# Two Helices on a Strand Surface: Reading a Binder for a MoaF-like Protein

The target is the MoaF-like domain-containing protein from Bacteria.

Target sequence: MPTIEYMASNTPSPYVFPAVGNLYEVDYGGDLLVRLEFHSISSLTIYGMKGKYKDFVETVKIEVTPLRQDVFMVAWQEENQTTVVHVEDFGKGVIYANITKPGNEFMRIEGPFRRVE

Starting binder: NLITKAEIKAKARIIYKLYMLSYENRDNPEAVRELMALIRQARAMMFDPNASVADVLAVYEEGKKVVKKYQ

Predicted structure:
């Protein structure tokens, strides 16, 4: 009988989200550099450091789903109705971002991230 | 004592200015080290109802002095 390696979402996950209390910087390339400050498993402030996100500062409510060891899905909606889904791979040090903006603009981007503080 | 969404937003805007100082001076590790200590202070104030927006601004003013010291 195969062993089930991952438990269902209504069962406590053995994987602890490692980002709480930390500040990260993700470099999506080009002019997209963002800092992510995780306040809790439900709260994040996004800081745009350059490019078209420069001067963007927003605190959002997030939903965190452990996917496997060191890999977490993080989802939120911003005040302007932008919807973001991250896959945050703390093992590889890469964030995969799926961003849907009002007006049918979809961005699928990724970049290395590092802990700043 | 409660902290409002407006207060959190105001604090986050000031903390952003500190982040910009650290980014702008990223090629000077000594400056970054001092700025990150101030950033740590400011971040601790963000959800603290006993810390005012003015308290966070004072930390940012110290950050500007750090930048001037390394110019």
């Amino acid at each position: 009988m195969p062993t089930i390696e991952y438990m269902a979402s209504n069962t406590p996950s053995p994987y602890v989200f490692p980002a709480v209390g930390n500040l990260y910087e993700v470099d999506y390339g080009g002019d997209l550099l963002v800092r992510l400050e995780f306040h809790s498993i439900s709260s994040l402030t996004i800081y745009g450091m350059k490019g078209k996100y420069k001067d963007f500062v927003e605190t959002v409510k997030i939903e965190v789903t452990p996917l496997r060891q060191d890999v977490f899905m993080v989802a939120w909606q911003e005040e302007n109705q932008t919807t973001v889904v991250h896959v945050e791979d703390f093992g590889k040090g890469v964030i995969y971002a799926n961003i849907t903006k009002p007006g049918n603009e979809f961005m699928r981007i990724e970049g290395p991230f590092r802990r700043v503080e | 004592n409660l902290i409002t969404k407006a207060e959190i937003k105001a604090k986050a805007r000031i903390i952003y200015k500190l982040y910009m100082l650290s980014y702008e001076n990223r090629d000077n590790p000594e400056a970054v080290r001092e700025l990150m200590a101030l950033i740590r202070q400011a971040r601790a104030m963000m959800f603290d109802p006993n810390a005012s927006v003015a308290d966070v601004l004072a930390v940012y003013e110290e950050g500007k002095k750090v930048v001037k010291k390394y110019q």

Every structure and every effect described here is computed, taken from a model's view of the interface, and no experiment has confirmed any of it.

## Helix 1 from Ile8 to Met20, with helix 2

The starting binder is the first reference, and only a trial predicted to do better takes its place. On binder helix 1, Arg13 hydrogen-bonds to the backbone of target Asp55 and lies against Val57, while Ala12 grazes Thr45, Tyr47 and Val57. On helix 2, Arg43 forms a salt bridge with target Glu37 and hydrogen-bonds to the backbone of Gly21. What happens with p.Ala12Arg/p.Arg13Asn/p.Arg43Leu?

Prediction: affinity falls sharply, and the reference stays. The model finds no dependable placement, so no new contacts can be read. A likely reason is that Asn13 and Leu43 remove positive charge near acidic Asp55 and Glu37.

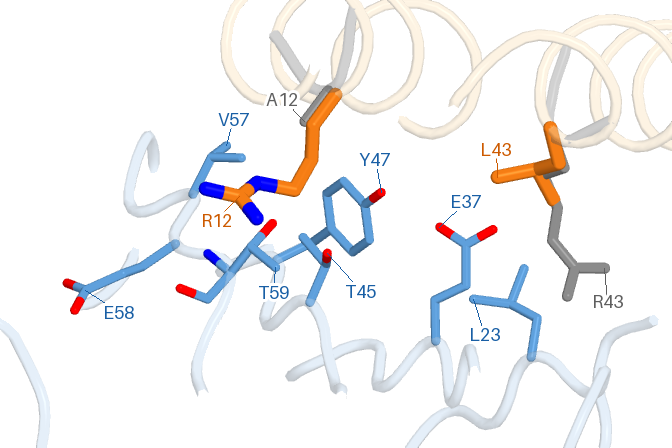
Close-up of p.Ala12Arg/p.Arg43Leu laid onto the earlier pose, with the old side chains gray, the new ones orange and target residues including Glu37, Tyr47 and Val57 blue. These views use one predicted model apiece and draw its polar contacts as dashes; the discussion ignores those that don't recur across predictions.

Met20 on helix 1 rests on target Met49, and Met46 on helix 2 rests on His39. Does p.Met20Arg/p.Met46Leu keep those contacts useful?

Prediction: the variant binds much more weakly than the reference. Arg20 now hydrogen-bonds to the backbone of Met49 but sits near Lys54, and Leu46 only skims His39 and Thr45. Tyr19 also loses Arg35 and Met49. Like charges at Arg20 and Lys54 probably contribute.

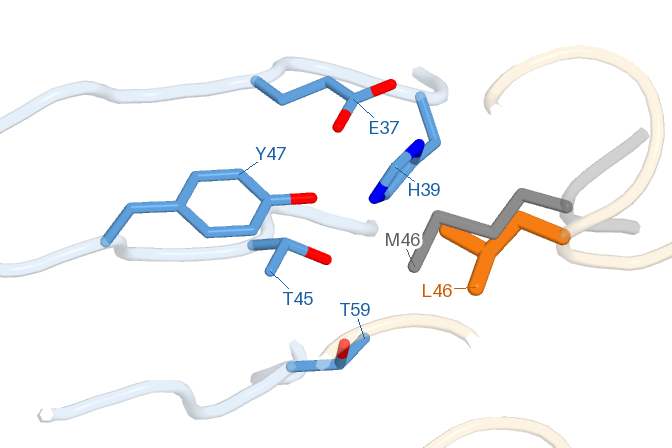
Close-up of p.Met46Leu, with target residues including His39, Thr45 and Tyr47.

Tyr19 on helix 1 covers target Leu23, Arg35, Tyr47 and Met49 and hydrogen-bonds to Glu37. Ile8, near the start of that helix, lightly meets Thr59. Arg43 is the Glu37 partner seen before. Can p.Ile8Phe/p.Tyr19Gln/p.Arg43Lys stand in for them?

Prediction: affinity is far lower than the reference's. The modelled complex is too uncertain to show new contacts. Lys43 keeps the positive charge, so lost charge is not the explanation; the missing aromatic ring at position 19 may be.

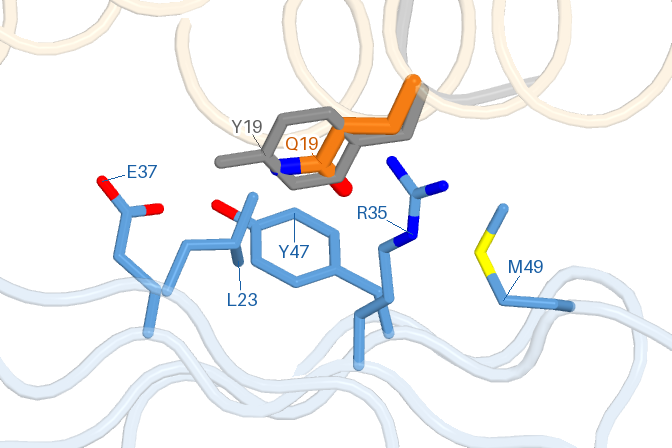
Close-up of p.Tyr19Gln laid onto the earlier pose, with target residues including Leu23, Arg35, Glu37 and Met49.

Back to Arg13, beside target Asp55 and Val57, and Met20, against Met49. What does p.Arg13Phe/p.Met20Glu do?

Prediction: a large fall in affinity, with the reference unchanged. The binder has no trustworthy position on the target. Phe13 cannot offer Asp55 a positive charge, and Glu20 brings charge to a nonpolar contact; either could plausibly hurt.

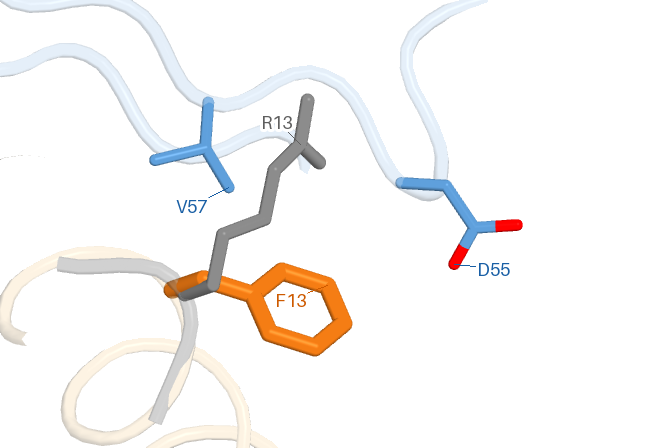
Close-up of p.Arg13Phe laid onto the earlier pose, with target Asp55 and Val57.

## The helix 1 stretch from Ile8 to Ser22

Tyr16, midway along helix 1, touches target Tyr47, Gly48, Met49, Asp55 and Val57 and hydrogen-bonds to the backbones of Gly48 and Asp55. Ile8 brushes Thr59, and Met36 on helix 2 rests on Val116 and Glu117. How does p.Ile8Lys/p.Tyr16Arg/p.Met36Thr fare?

Prediction: the variant binds far more weakly than the reference. No reliable arrangement emerges from the model. Arg16 lacks the aromatic ring of Tyr16, which is one likely cause, though the three replacements cannot be separated.

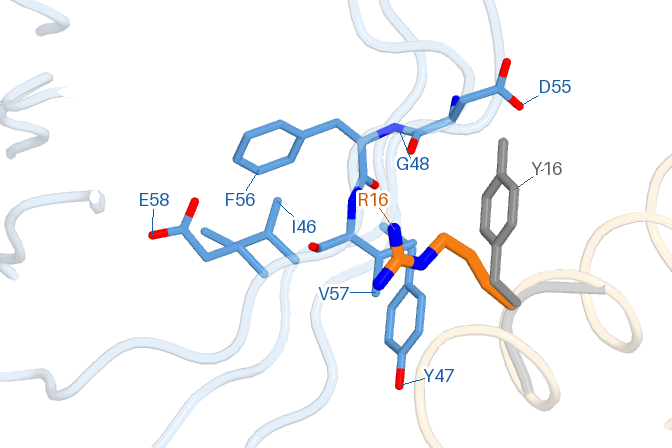
Close-up of p.Tyr16Arg laid onto the earlier pose, with target residues including Tyr47, Gly48, Asp55 and Val57.

If charge is left out at position 16, does a small polar side chain serve? The trial is p.Arg13His/p.Tyr16Asn, changing the same two helix 1 residues that meet target Asp55 and Val57.

Prediction: affinity again drops by a large margin. Here the new contacts are visible: His13 keeps Val57 but loses its hydrogen bond to Asp55, and Asn16 keeps only Tyr47 and Val57. Asn16 is probably too small to replace the tyrosine's reach.

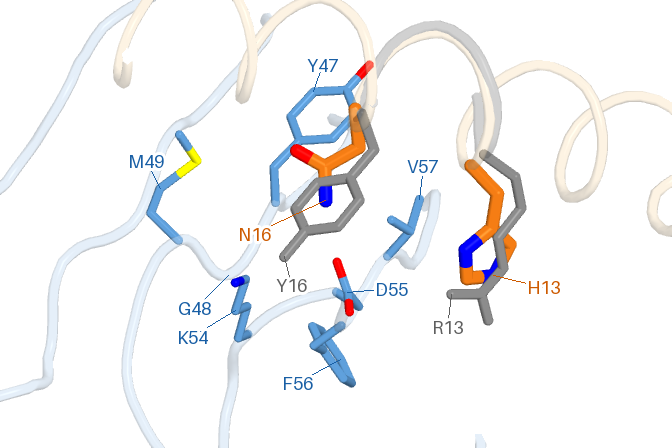
Close-up of p.Arg13His/p.Tyr16Asn, with target residues including Tyr47, Gly48, Asp55 and Val57.

Ser22, further along helix 1, hydrogen-bonds to target Arg35. Ile8 grazes Thr59, and Arg13 holds the Asp55 backbone. What follows from p.Ile8Leu/p.Arg13Met/p.Ser22Tyr?

Prediction: much weaker binding than the reference. The contacts of the new side chains stay unresolved. Met13 has no charge to set near Asp55, a plausible cost, but bulky Tyr22 could matter as well.

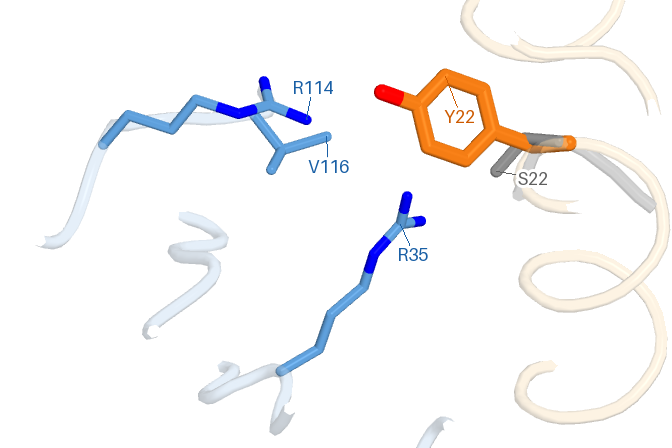
Close-up of p.Ser22Tyr laid onto the earlier pose, with target Arg35, Arg114 and Val116.

Phe47, in the loop after helix 2, lies against target His39, while Ile8 has its light touch on Thr59. Can p.Ile8Tyr/p.Phe47Leu hold the same ground?

Prediction: affinity is far below the reference's. The model gives no settled complex. Both new side chains are still largely nonpolar, so the known contacts do not explain a fall of this size.

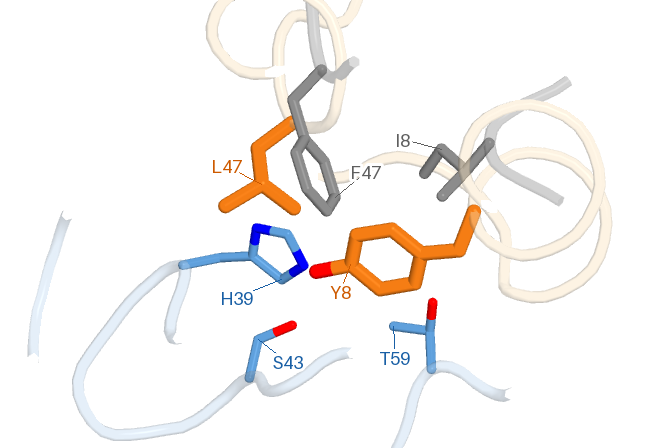
Close-up of p.Ile8Tyr/p.Phe47Leu, with target His39, Ser43 and Thr59.

## Position 22 and the charged residues of helix 2

Ser22 returns with its hydrogen bond to target Arg35, joined by Val32 and Met45 on helix 2, neither of which has a steady contact with the target. What does p.Ser22Glu/p.Val32Ser/p.Met45Leu change?

Prediction: affinity rises clearly, and this variant becomes the reference. Glu22 forms a salt bridge with Arg35, while Ser32 and Leu45 still touch nothing steadily. The opposite charge at position 22 is the likely source, although the other two replacements are not ruled out.

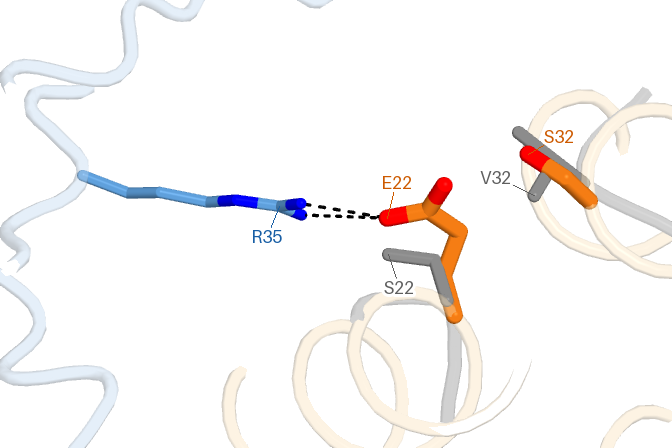
Close-up of p.Ser22Glu/p.Val32Ser, with target Arg35.

In the new reference, Arg43 forms salt bridges with both target Glu37 and Glu117, and Arg40, also on helix 2, pairs with Glu117. What if these become p.Arg40Gln/p.Arg43Glu?

Prediction: the variant binds far more weakly, so the reference holds. No dependable pose remains to inspect. Glu43 would put negative charge near two target glutamates, and repulsion is a reasonable inference.

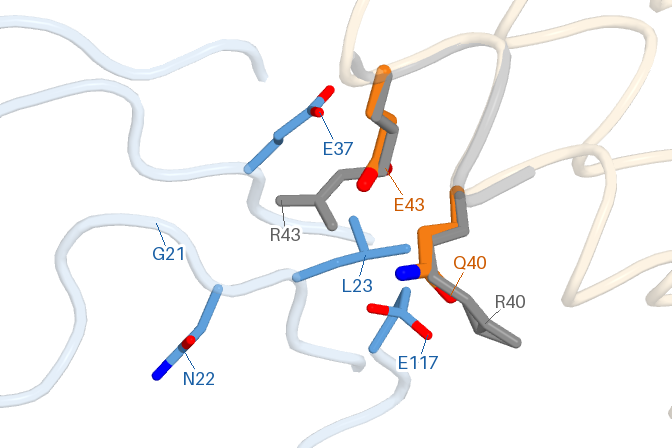
Close-up of p.Arg40Gln/p.Arg43Glu laid onto the earlier pose, with target residues including Gly21, Glu37 and Glu117.

Can a larger ring, a shorter acid and a neutral amide replace three key contacts? The trial is p.Tyr19Trp/p.Glu22Asp/p.Arg43Asn, where Tyr19 covers target Leu23, Arg35, Tyr47 and Met49, Glu22 pairs with Arg35, and Arg43 pairs with Glu37 and Glu117.

Prediction: affinity falls heavily. The modelled binder moves to a different site, where Trp19 meets residues including Met1, Val85 and Tyr96, Asp22 pairs with Arg108, and Asn43 has only light contacts. Asn43 cannot keep the salt bridges, which may loosen the original site's hold.

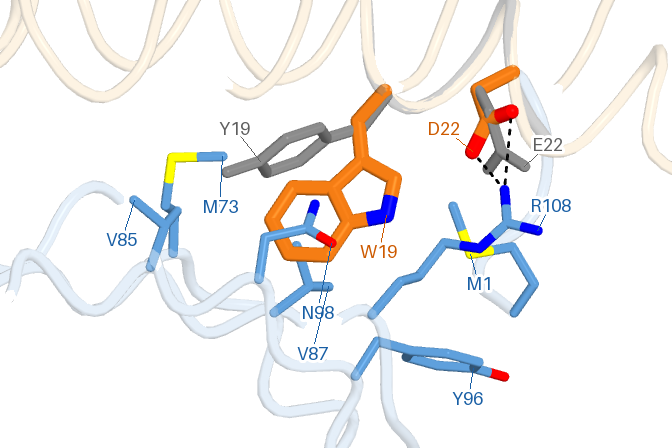
Close-up of p.Tyr19Trp/p.Glu22Asp, the old binder laid onto the new pose, with target residues including Met1, Val85, Tyr96 and Arg108.

Tyr23 on helix 1 lies against target Leu33 and Met49. Ala12 lightly meets Thr45, Tyr47 and Val57, and Glu22 pairs with Arg35. Does p.Ala12Asn/p.Glu22Phe/p.Tyr23Val preserve the helix's grip?

Prediction: much lower affinity than the reference. The model cannot place the complex with confidence. Phe22 gives up the charge that answers Arg35, a probable loss among three simultaneous replacements.

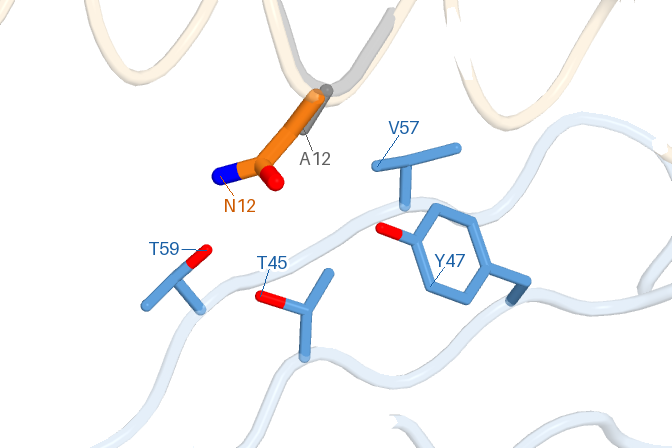
Close-up of p.Ala12Asn laid onto the earlier pose, with target Thr45, Tyr47, Val57 and Thr59.

## The tyrosines of helix 1 and the arginines of helix 2

Tyr16 spans target Tyr47 to Val57, with hydrogen bonds to the backbones of Gly48 and Asp55, and Arg40 pairs with Glu117. Is a long, flexible amine enough in p.Tyr16Lys/p.Arg40Asn?

Prediction: binding weakens greatly. Lys16 still touches Tyr47, Asp55 and Val57 and hydrogen-bonds to the backbones of Gly48 and Lys54, but Asn40 has no steady contact. Arg13 loses its Asp55 hydrogen bond and Arg43 its Glu117 salt bridge. Lost charge pairing with Glu117 is a likely part of the cost.

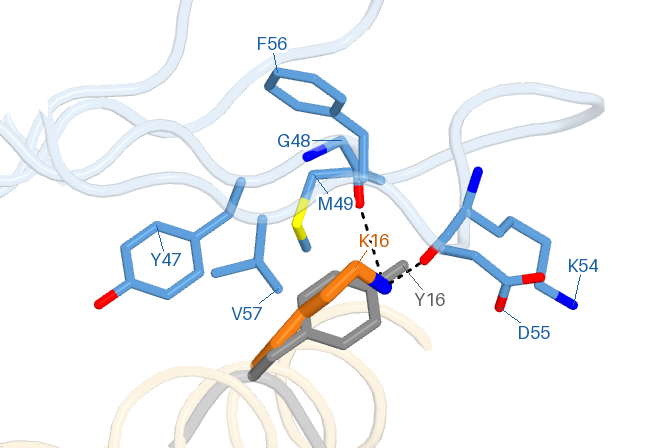
Close-up of p.Tyr16Lys, with target residues including Tyr47, Gly48, Lys54 and Asp55.

Now the trial p.Arg13Lys/p.Tyr23Ser/p.Phe47Asn trims three contacts at once: Arg13 with target Asp55 and Val57, Tyr23 with Leu33 and Met49, and loop residue Phe47 with His39. How much does it cost?

Prediction: affinity is essentially unchanged, and the reference stays. All three new side chains make only slight contacts, and Arg40 loses its salt bridge with Glu117. Binder Arg26, in the loop between the helices, gains one with Glu25, which may offset some of the loss.

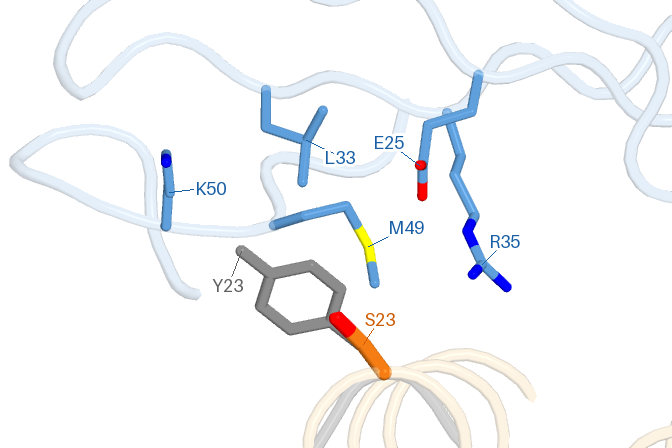
Close-up of p.Tyr23Ser, with target residues including Glu25, Leu33, Arg35 and Met49.

What if the charge at position 22 is reversed and that at 43 removed? In p.Glu22Lys/p.Arg43Gln, the old residues pair with target Arg35 and with Glu37 and Glu117, respectively.

Prediction: a steep fall in affinity. No firm contacts can be assigned. Lys22 would face Arg35 with like charge, and Gln43 cannot form a salt bridge; both changes plausibly weaken the interface.

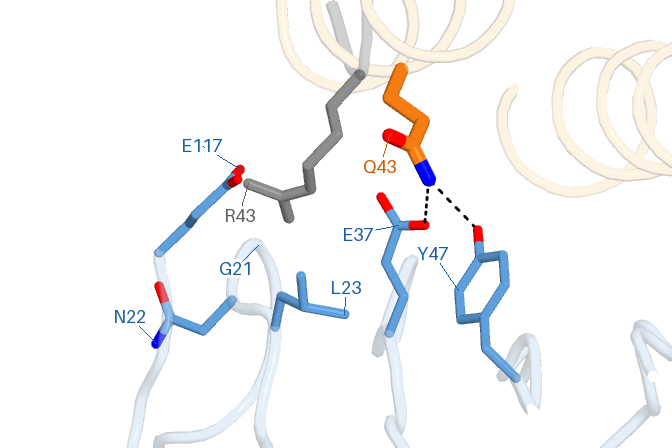
Close-up of p.Arg43Gln, with target residues including Gly21, Glu37 and Glu117.

Two helix 1 tyrosines change next: Tyr19, over target Leu23, Arg35, Tyr47 and Met49 with a hydrogen bond to Glu37, and Tyr23, against Leu33 and Met49. Can p.Tyr19Thr/p.Tyr23Glu manage without the rings?

Prediction: the variant binds far more weakly than the reference. Its position on the target is unresolved. Thr19 is much smaller than tyrosine, and Glu23 sets a charge beside nonpolar Leu33 and Met49, so lost nonpolar contact is the likely theme.

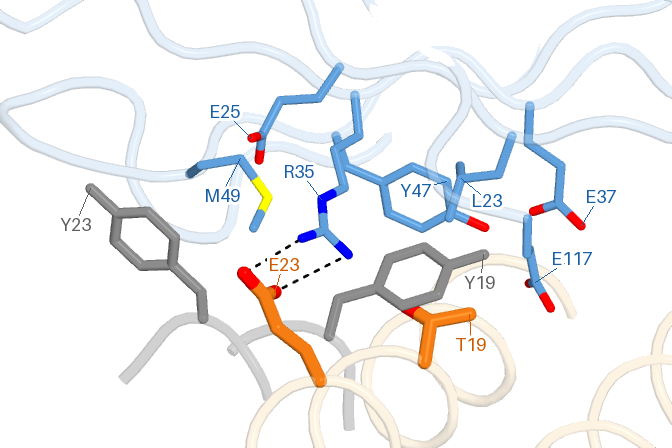
Close-up of p.Tyr19Thr/p.Tyr23Glu, with target residues including Leu23, Arg35, Glu37 and Met49.

Ile8 barely reaches target Thr59, and Arg40 forms its salt bridge with Glu117. Do polar replacements, p.Ile8His/p.Arg40Asn, improve on them?

Prediction: affinity is lower, by a clear but not extreme margin. His8 gains a hydrogen bond to Thr59, and Asn40 hydrogen-bonds to Glu117. Even so, Arg40's salt bridge is gone, as is Arg43's with Glu117; neutral Asn40 probably compensates poorly for the lost charge.

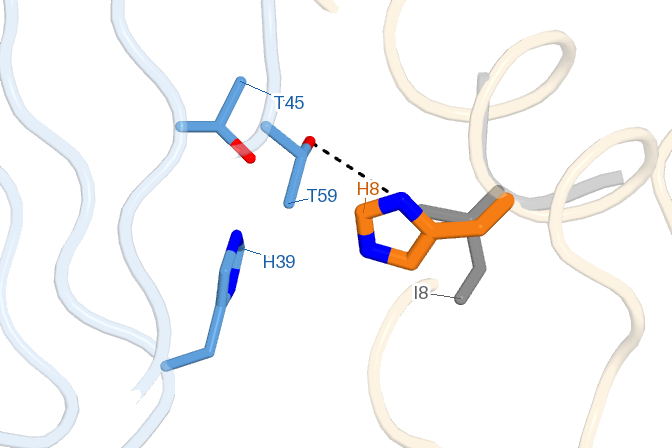
Close-up of p.Ile8His, with target His39, Thr45 and Thr59.

Ile15 on helix 1 only skims target Tyr47, while Tyr23 rests on Leu33 and Met49. What does p.Ile15Ser/p.Tyr23Leu do?

Prediction: the variant binds more tightly by a clear margin and becomes the reference. Ser15 still just touches Tyr47. Leu23 keeps Leu33 and Met49 and adds Lys50, and Arg26 pairs with Glu25 despite lying near Arg35 and Arg114. A nonpolar side chain suits this patch, a likely reason, but the share due to Ser15 is unknown.

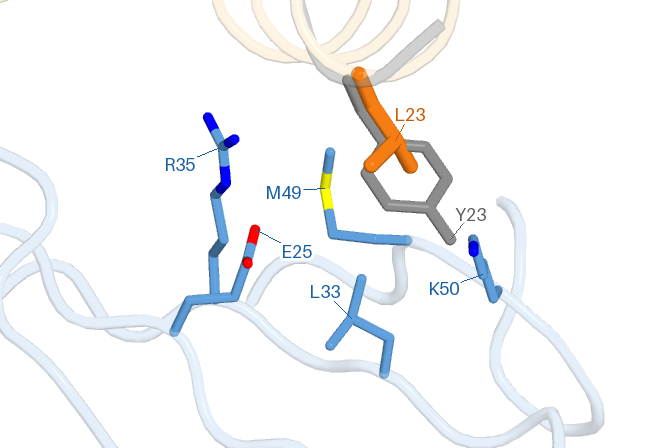
Close-up of p.Tyr23Leu, with target residues including Leu33, Arg35, Met49 and Lys50.

This last reference is the best design overall, with a predicted affinity far above that of the starting binder. It carries p.Ile15Ser/p.Ser22Glu/p.Tyr23Leu/p.Val32Ser/p.Met45Leu.

Final binder: NLITKAEIKAKARISYKLYMLELENRDNPEASRELMALIRQARALMFDPNASVADVLAVYEEGKKVVKKYQ

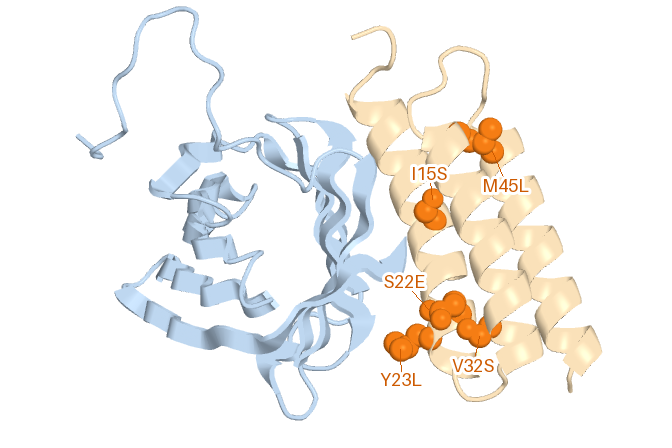
The whole final complex, target pale blue and binder pale orange, with the side chains that differ from the start as orange spheres.

## What this target wants from a binder

The predictions favor tyrosine at binder positions 16 and 19, where it combines aromatic surface with hydrogen bonding around target Tyr47, Met49, Asp55 and Glu37. Every trial that replaces either one falls far, though always alongside other changes.

They favor arginine at 43, facing Glu37 and Glu117, and at 40, facing Glu117. Even lysine at 43 appears only in a much weaker variant, so charge alone may not suffice. At 13, near Asp55, a positive side chain looks safest: lysine sits in the one trial there without a loss. At 22, glutamate suits Arg35, while lysine and bulky aromatics appear only in poor variants.

Leucine at 23 fits the nonpolar patch of Leu33 and Met49; serine is tolerated in one combination. Methionine at 20 suits Met49 better than a charged side chain appears to. Ile8 is best left alone, though its light contact does not explain why.

What to avoid is negative charge facing Glu37 and Glu117, positive charge facing Arg35, and the loss of the tyrosine rings. Because every trial combines replacements, each of these lessons remains an inference about a position, not an isolated effect.